The target is a DUF2867 domain-containing protein from an unclassified Mesorhizobium, and the binder is a minibinder of 89 residues.

Target sequence: MTSITLTFPDPEGALAGAQFADRYALTTEGLALTAMGAAERVLARTPRWVGRLTQLRNLAVGPLGLKTGADPGAPPESRIGIFPLISQAQGKVVLGLDDWHLDFRVLVEVADLGAGRQEVAASTIVKTHNLFGRAYLAIIKPFHRMIVPAMLAQVLAK
Starting binder: MKQLSTDDIKFSNGNTLTIARYIDDDKGEEYIKLYLYDEYNDIVDRESKTKMSPEKIEKFIEAVKKYRDSGGPMDAKIALELLEEFKNQ

The predicted pose of the binder on its target:
């Protein structure tokens, strides 16, 4: 059984002035993942219940012109799942979006622990711009606490 | 500036103090930054980077952990008071 642990990132490198950040991590064995491979496992397949919440959000906010994720017509190399790719480096992939109510970053990191083991971590970092963004963040926090570990656990599936 | 490590220390009131260590490659000097997270992962306070010798940083981390073990809560005032004690030694 794999244990997922809550830790905390340094948020300033990804998003200066962030108001929220967390980091969930697990240890894998025998997978030899790249950071991009881990990011695809975590972010490209959304649990059905998370997908339904996203669809409801999109229907409610679409007429307001809010960004709903990466442009669906964007090349696959410019996104992972719905998340626009910002950068990739050895052991680290950064995804995110800037919007009028908040900016967010998702970091997927893979670190070699030796003996065929790796740490895979997903960090979420948010900077809100106004009361709507703060209220939105407050409403989604309990779901975020359930969603991110569930998505991170997908790293263990093919 | 290159990040060296972080220490996440959880306290009795549900807050976490995160101590992030950095090195300035140009000068070889070490710094820390502090972030105070509440039980909902909001960043409720932060301290600007503070230059400290590696030995002082280790003693500061040990002192914070000793305070945690005493059962005390952590807030922005207590974190700053502890930091100021070690800056001045």
């Amino acid at each position: 059984m794999t244990s997922i642990t809550l830790t905390f990132p340094d948020p300033e490198g990804a998003l200066a002035g962030a108001q929220f950040a967390d980091r969930y991590a697990l240890t894998t064995e025998g997978l030899a993942l790249t950071a991009m491979g881990a990011a695809e496992r975590v972010l490209a397949r959304t649990p059905r219940w998370v997908g339904r919440l996203t669809q409801l959000r999109n229907l409610a906010v679409g007429p307001l012109g809010l960004k709903t994720g990466a442009d669906p017509g964007a090349p696959p190399e410019s996104r992972i799942g719905i998340f626009p790719l910002i950068s990739q480096a050895q052991g680290k992939v950064v995804l995110g979006l800037d919007d009028w109510h908040l900016d967010f970053r998702v970091l997927v990191e893979v670190a070699d622990l030796g003996a065929g083991r790796q740490e895979v971590a997903a960090s979420t970092i948010v900077k809100t711009h106004n009361l709507f963004g703060r209220a939105y963040l407050a409403i989604i926090k309990p779901f975020h606490r359930m969603i991110v570990p569930a998505m991170l656990a997908q790293v263990l599936a093919k | 500036m290159k990040q060296l490590s972080t220490d996440d220390i959880k306290f009795s009131n549900g807050n976490t103090l995160t101590i992030a260590r950095y090195i300035d490659d140009d000068k070889g000097e070490e710094y820390i930054k502090l972030y105070l997270y509440d039980e909902y992962n909001d960043i409720v306070d932060r301290e600007s980077k503070t230059k400290m010798s590696p030995e002082k940083i280790e003693k500061f981390i040990e002192a914070v952990k000793k305070y945690r073990d005493s059962g005390g809560p952590m807030d922005a005032k207590i974190a700053l008071e502890l930091l100021e004690e070690f800056k001045n030694q």

Everything here is computed, structures and outcomes alike: the verdicts are a model's scoring of each predicted interface, and nobody has measured whether any of these designs binds.

The first mutant is A76P. The template, meaning the best design so far, is simply the starting binder at this point. Binder residue A76 sits in the second helix, and in the modelled complex it has no lasting contact with the target. The edit swaps a small, flexible-backbone residue for a rigid one, away from the interface. A76P / the target: favorable, by prediction, and by a plain margin. P76 has no lasting target contact either, so the contacts don't explain the gain. Proline does restrict the backbone, so an effect on the binder's own shape is possible, but that is a guess. P76 is carried forward into the template.

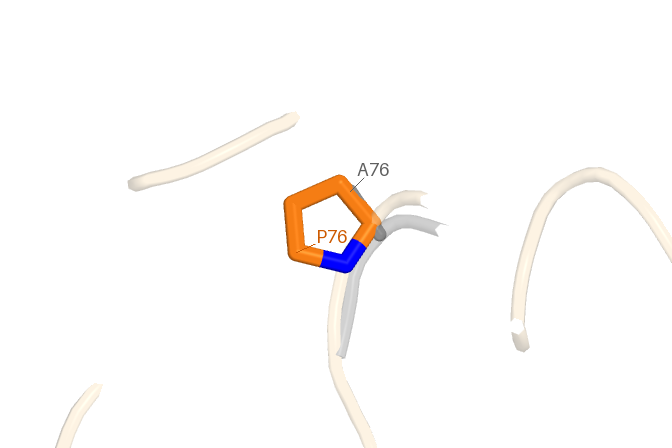
Close-up of A76P, with the old side chain in gray and the new one in orange; no target residue (these would be blue) is close enough to be drawn. The close-ups each come from a single predicted structure, whose polar contacts are dashed; some don't hold up in repeat predictions, and the text doesn't count them.

Next is R46H, in the fourth strand of the binder. In the template, R46 does three things: it forms a salt bridge with the target's E12, it lies against G17, and its side chain hydrogen-bonds to the backbone of A18. Histidine is shorter, and near neutral pH it usually carries little positive charge. Probably, R46H leaves the binder binding the target far less tightly, so the model says. H46 keeps no steady contact with the target at all. The likely reason is the lost positive charge opposite E12. The template stays as it was, with R46.

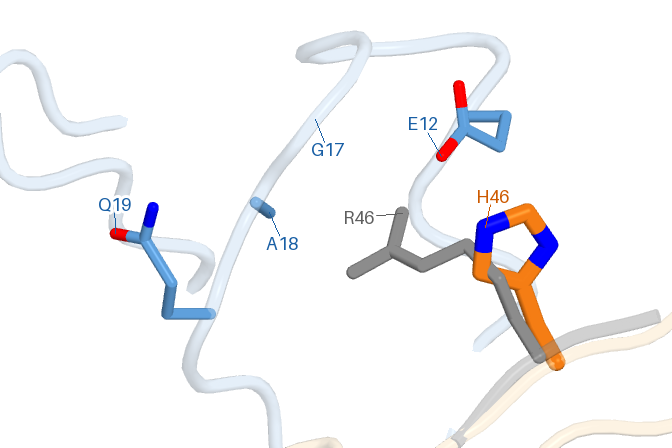
Close-up of R46H, with target residues E12, G17, A18 and Q19.

Now a triple mutant, K33R + Y37L + E39R. K33, in the third strand, makes a salt bridge with the target's D10. Y37, further along the same strand, rests on F8 and A21, and its side chain hydrogen-bonds to the backbone of P9. E39, in the loop that follows, uses its own backbone to hydrogen-bond to the target's R145. The edits keep the charge at 33, remove an aromatic ring and its hydroxyl at 37, and reverse the charge at 39. Variant K33R + Y37L + E39R is annotated as strongly affinity-lowering, again a prediction. The model finds no placement it trusts, so there are no new contacts to read. Leucine can't replace tyrosine's hydrogen bond, and R39 would bring positive charge near R145. Either could contribute, but the three edits came together and none can be blamed alone. The template is unchanged.

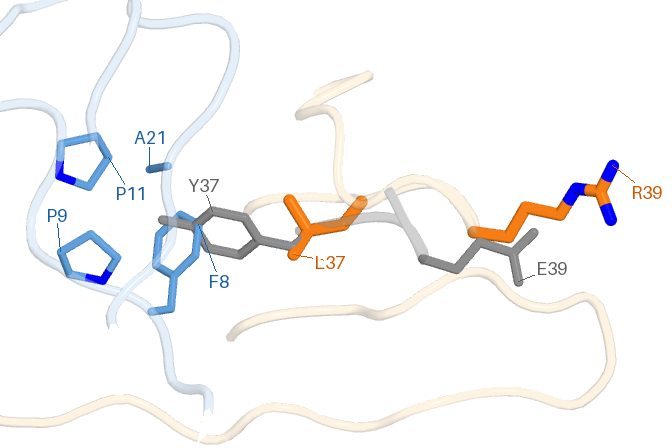
Close-up of Y37L and E39R, with target residues F8, P9, P11 and A21.

The next mutant is D8E + D42M + I43L. D8, in the first strand, touches the target's T7 and F8, and its side chain hydrogen-bonds to the backbone of F8. D42 and I43 are neighbors in a loop. D42 forms a salt bridge with K141, while I43 fits among P11, A18, Q19 and F20 and pairs backbone to backbone with Q19. D8E + D42M + I43L / the target: very unfavorable, as predicted. Once more the model doesn't settle on a trustworthy pose. Methionine has no charge to offer K141, which is a reasonable suspect, but the data can't separate it from the other two edits. The template keeps D8, D42 and I43.

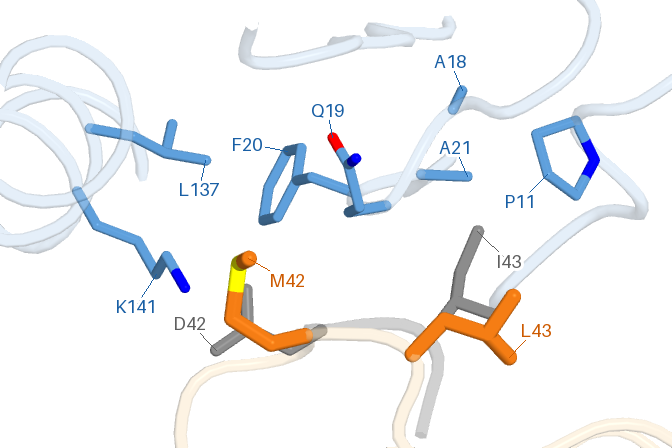
Close-up of D42M and I43L, with target residues P11, A18, Q19, F20, A21, L137 and K141.

Back to a single edit: Y35F, in the third strand. Y35 lies across D10, P11 and E12 of the target, and it also hydrogen-bonds to D10. Phenylalanine has the same ring without the hydroxyl, so the edit gives up that bond. Probably, Y35F leaves the binder binding the target more tightly, a plain improvement in the model's view. F35 still covers D10, P11 and E12. Perhaps the ring matters more here than the hydroxyl, whose hydrogen bond may not repay the cost of burying a polar group. F35 joins P76 in the template.

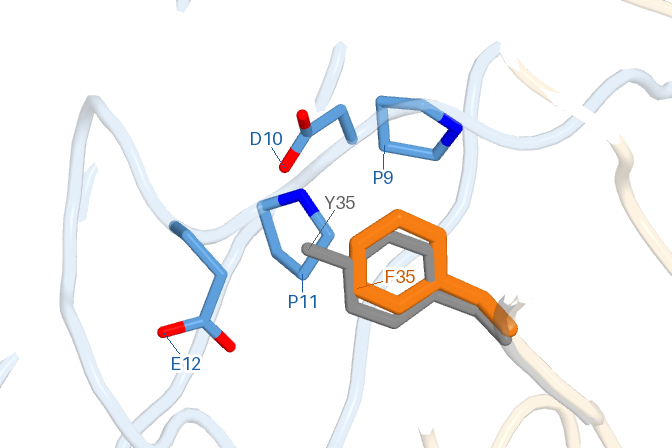
Close-up of Y35F, with target residues P9, D10, P11 and E12.

Now T18V + Y22K + D42N. T18, in the second strand, sits against the target's F8. Y22, in the same strand, touches D10 and hydrogen-bonds to it. D42 holds its salt bridge with K141. So a polar residue becomes greasy, an aromatic one becomes positively charged, and a negative one becomes neutral. Variant T18V + Y22K + D42N is annotated as affinity-lowering, with a large predicted drop. The new contacts look respectable: V18 still rests on F8, K22 forms a salt bridge with D10, and N42 hydrogen-bonds to K141. Elsewhere, the binder's D8 loses its contact with F8. Trading a salt bridge for a neutral hydrogen bond at 42 may weaken the hold on K141, but that is only one candidate among three edits. The template doesn't move.

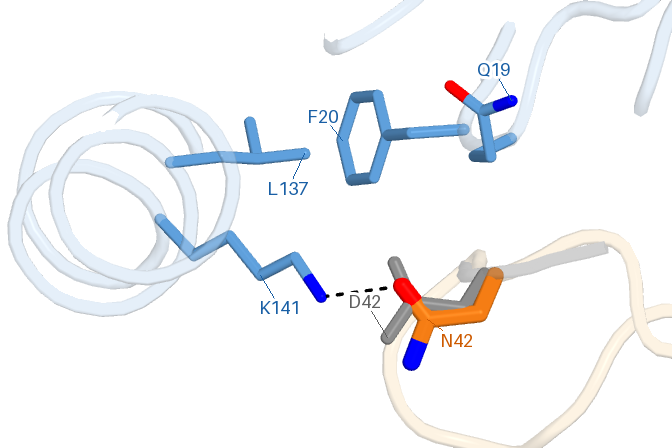
Close-up of D42N, with target residues Q19, F20, L137 and K141.

The next mutant is K33F + N41E + D42T. K33 pairs with the target's D10, and D42 with K141. Between them in sequence, N41 is a busy loop residue: it touches F8, F20 and D22, hydrogen-bonds to D22, and pairs backbone to backbone with A21. K33F + N41E + D42T / the target: strongly unfavorable, on the model's reckoning. No reliable pose comes back, so the new side chains can't be assigned contacts. The charges offer a plausible account, since the mutant drops two opposite-charge pairings and puts a negative E41 where the template has a neutral residue beside D22. How much each edit contributes is unknown. The template carries on as before.

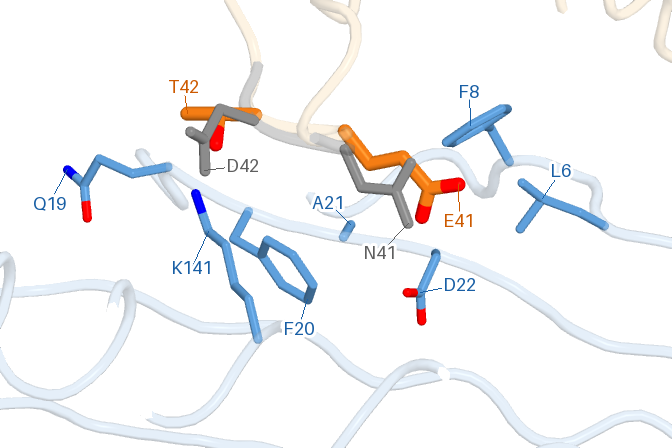
Close-up of N41E and D42T, laid onto the template's pose, with target residues L6, F8, Q19, F20, A21, D22 and K141.

E29T is a single edit in the third strand. E29 makes no steady contact with the target in the template. The edit removes a negative charge and shortens the side chain. Probably, E29T leaves the binder binding the target just as tightly, according to the prediction. T29 makes no steady contact either, which fits a position that sits away from the interface. With no gain to carry forward, the template keeps E29.

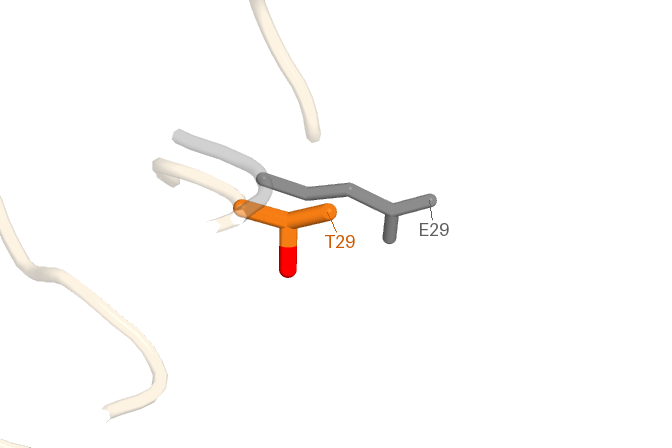
Close-up of E29T; no target residue is close enough to be drawn.

Next comes D8V + I43L + R46Q. D8 touches T7 and F8 in the current template. I43 fits among P11, A18, Q19 and F20, with its backbone pairing to Q19. R46 has its salt bridge with E12, its contacts with E12 and G17, and its side-chain hydrogen bond to the backbone of A18. Variant D8V + I43L + R46Q is annotated as affinity-lowering, and the predicted loss is large. The model has no dependable pose to show. Glutamine is polar but uncharged, so it can't replace arginine's salt bridge with E12. That agrees with R46H, though D8V and I43L may share the blame. The template stays put.

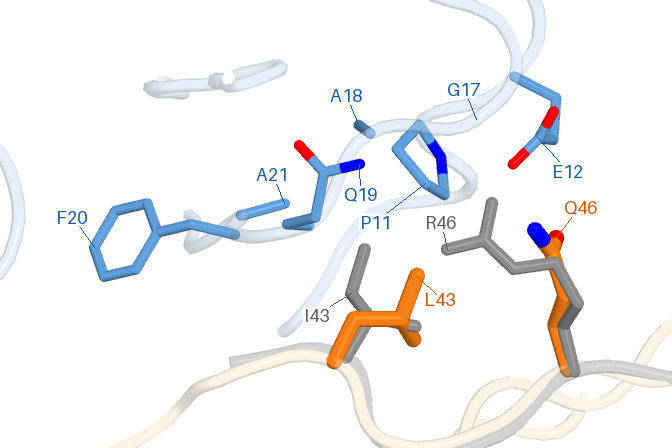
Close-up of I43L and R46Q, laid onto the template's pose, with target residues P11, E12, G17, A18, Q19, F20 and A21.

Now D8N + T18V + E39D. D8 touches T7 and F8, T18 sits against F8, and E39 has no steady target contact in this template. The edits neutralize a charge at 8, bring back the valine at 18, and shorten an acid at 39. D8N + T18V + E39D / the target: favorable, as a prediction, and clearly so. N8 touches T7, and its side chain hydrogen-bonds to the backbone of F8. V18 keeps its place on F8, and D39 only grazes R145. A nonpolar valine suits the phenylalanine, and a neutral asparagine can still hydrogen-bond, but the credit belongs to the trio. This result also suggests that V18 need not have been the problem in its earlier appearance. All three edits enter the template.

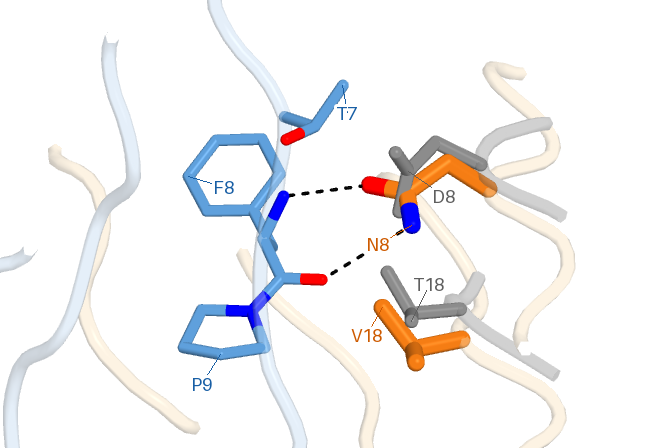
Close-up of D8N and T18V, with target residues T7, F8 and P9.

R46K revisits the fourth strand. R46 is still joined to E12 by a salt bridge, still against G17, and still hydrogen-bonded to the backbone of A18. Lysine keeps the positive charge on a different end group. Probably, R46K leaves the binder binding the target about as tightly, in the model's estimate. K46 holds the salt bridge with E12 but not the contacts with G17 and A18. Meanwhile the backbone of the binder's D39 gains a hydrogen bond to R145. The shared positive charge is the simplest reason that lysine matches arginine here. The template keeps R46.

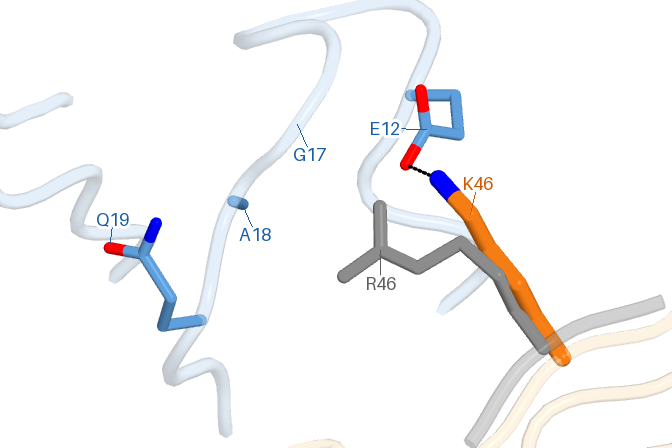
Close-up of R46K, with target residues E12, G17, A18 and Q19.

The next mutant is V18W + D39E + D42V. V18 rests on F8, D39 lightly touches R145, and D42 forms the salt bridge with K141. The edits bring a large aromatic ring to 18, a longer acid to 39, and a greasy side chain to 42. Variant V18W + D39E + D42V is annotated as strongly affinity-lowering, by computation. W18 does make more contacts: it reaches F8, P9 and D10, and its side chain hydrogen-bonds to the backbone of F8. But F35 loses its contact with D10, and V42 only brushes Q19, F20 and K141. Tryptophan's bulk may disturb its surroundings, and valine can't offer K141 a charge. Which matters more isn't settled. The template remains.

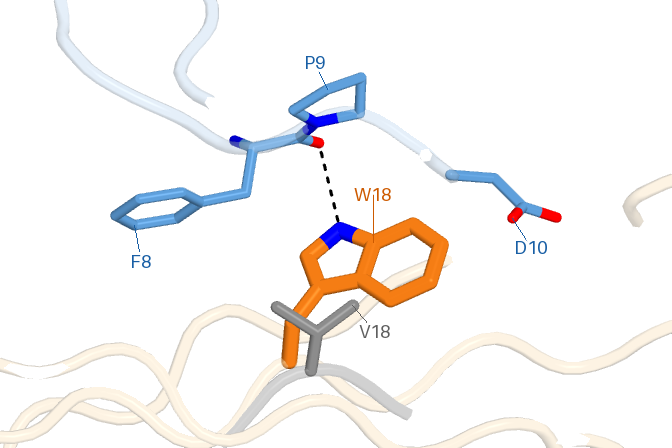
Close-up of V18W, with target residues F8, P9 and D10.

Now N8S + N41D + R46N. N8 touches T7 and hydrogen-bonds to the backbone of F8. N41 touches F8, F20 and D22, hydrogen-bonds to D22, and pairs its backbone with A21. R46 keeps its salt bridge with E12 and its contacts at G17 and A18. N8S + N41D + R46N / the target: highly unfavorable, the model predicts. S8 only grazes F8, and N46 has no steady contact. D41 holds much of its old position and gains a salt bridge with R145, but its negative charge now lies close to D22's. The binder's K33 switches its salt bridge from D10 to E12, A20 now touches D10, and F35 loses E12. The missing charge at 46 fits the earlier results there, though three edits again share the outcome. The template holds.

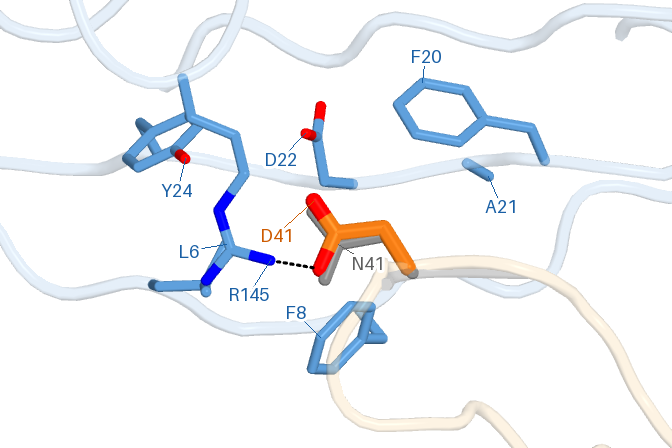
Close-up of N41D, with target residues L6, F8, F20, A21, D22, Y24 and R145.

R46P tests the same strand position alone. The template's R46 has the contacts we know: E12, G17 and the backbone of A18. Proline is uncharged and rigid. Probably, R46P leaves the binder binding the target much less tightly, as far as the model can tell. P46 makes no steady contact, and the binder's neighboring E47 now lies near E12, negative beside negative. Losing the positive charge is again the likely reason, and proline's restraint on the strand may add to it. R46 stays in the template.

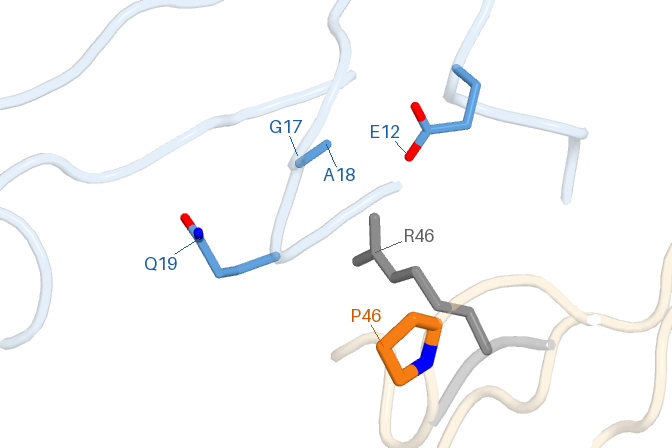
Close-up of R46P, with target residues E12, G17, A18 and Q19.

Then F35S + N41P + R46Y. F35 covers D10, P11 and E12; N41 has its contacts with F8, F20 and D22 and its backbone pairing with A21; R46 has its salt bridge with E12. The edits replace a ring with a small polar group, an amide with a rigid ring, and a charge with an aromatic. Variant F35S + N41P + R46Y is annotated as affinity-lowering, and the predicted fall is steep. No pose is reliable enough to read. Serine is too small to cover what phenylalanine covers, and tyrosine lacks the positive charge for E12, but the edits can't be told apart. The template is unchanged.

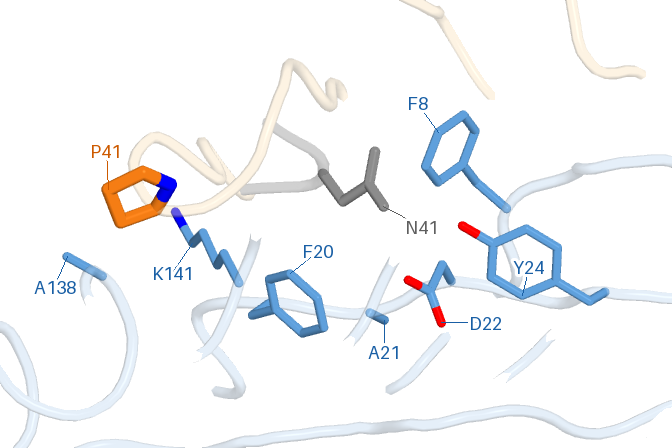
Close-up of N41P, laid onto the template's pose, with target residues F8, F20, A21, D22, Y24, A138 and K141.

That leaves the overall best: the starting binder with D8N, T18V, Y35F, E39D and A76P. It is predicted to be far better than the start, with a confidently modelled interface.

Final binder: MKQLSTDNIKFSNGNTLVIARYIDDDKGEEYIKLFLYDDYNDIVDRESKTKMSPEKIEKFIEAVKKYRDSGGPMDPKIALELLEEFKNQ

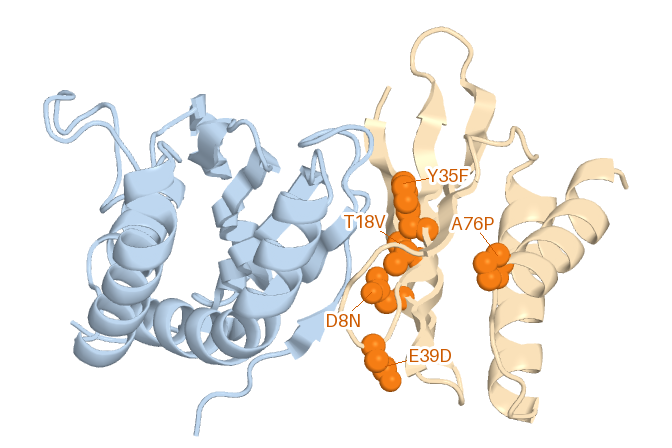
The whole final complex, with the target in pale blue, the binder in pale orange, and the side chains that differ from the start as orange spheres.

So what does this target want from a binder, as far as the predictions go? Opposite E12, they favor a positive charge at binder position 46. This is the best-supported lesson: lysine matches arginine, while histidine and proline, each tried alone, fall far behind. Along D10, P11 and E12, they favor a flat aromatic at 35, and phenylalanine does better than tyrosine. Near F8, valine at 18 and asparagine at 8 belong to a winning trio, so they are good choices without individual proof.

Other positions are best left alone, with more doubt, because they changed only in company. Keep a negative charge at 42 for K141, since every mutant without it loses. Keep asparagine at 41, where an added negative charge would face D22. Keep isoleucine at 43, tyrosine at 37 and 22, and lysine at 33, which pairs with D10. Avoid uncharged side chains at 46, and be wary of bulk at 18, where tryptophan gains contacts in a mutant that still loses. Away from the interface, expect surprises: E29T changes nothing, yet A76P helps for reasons the contacts don't show.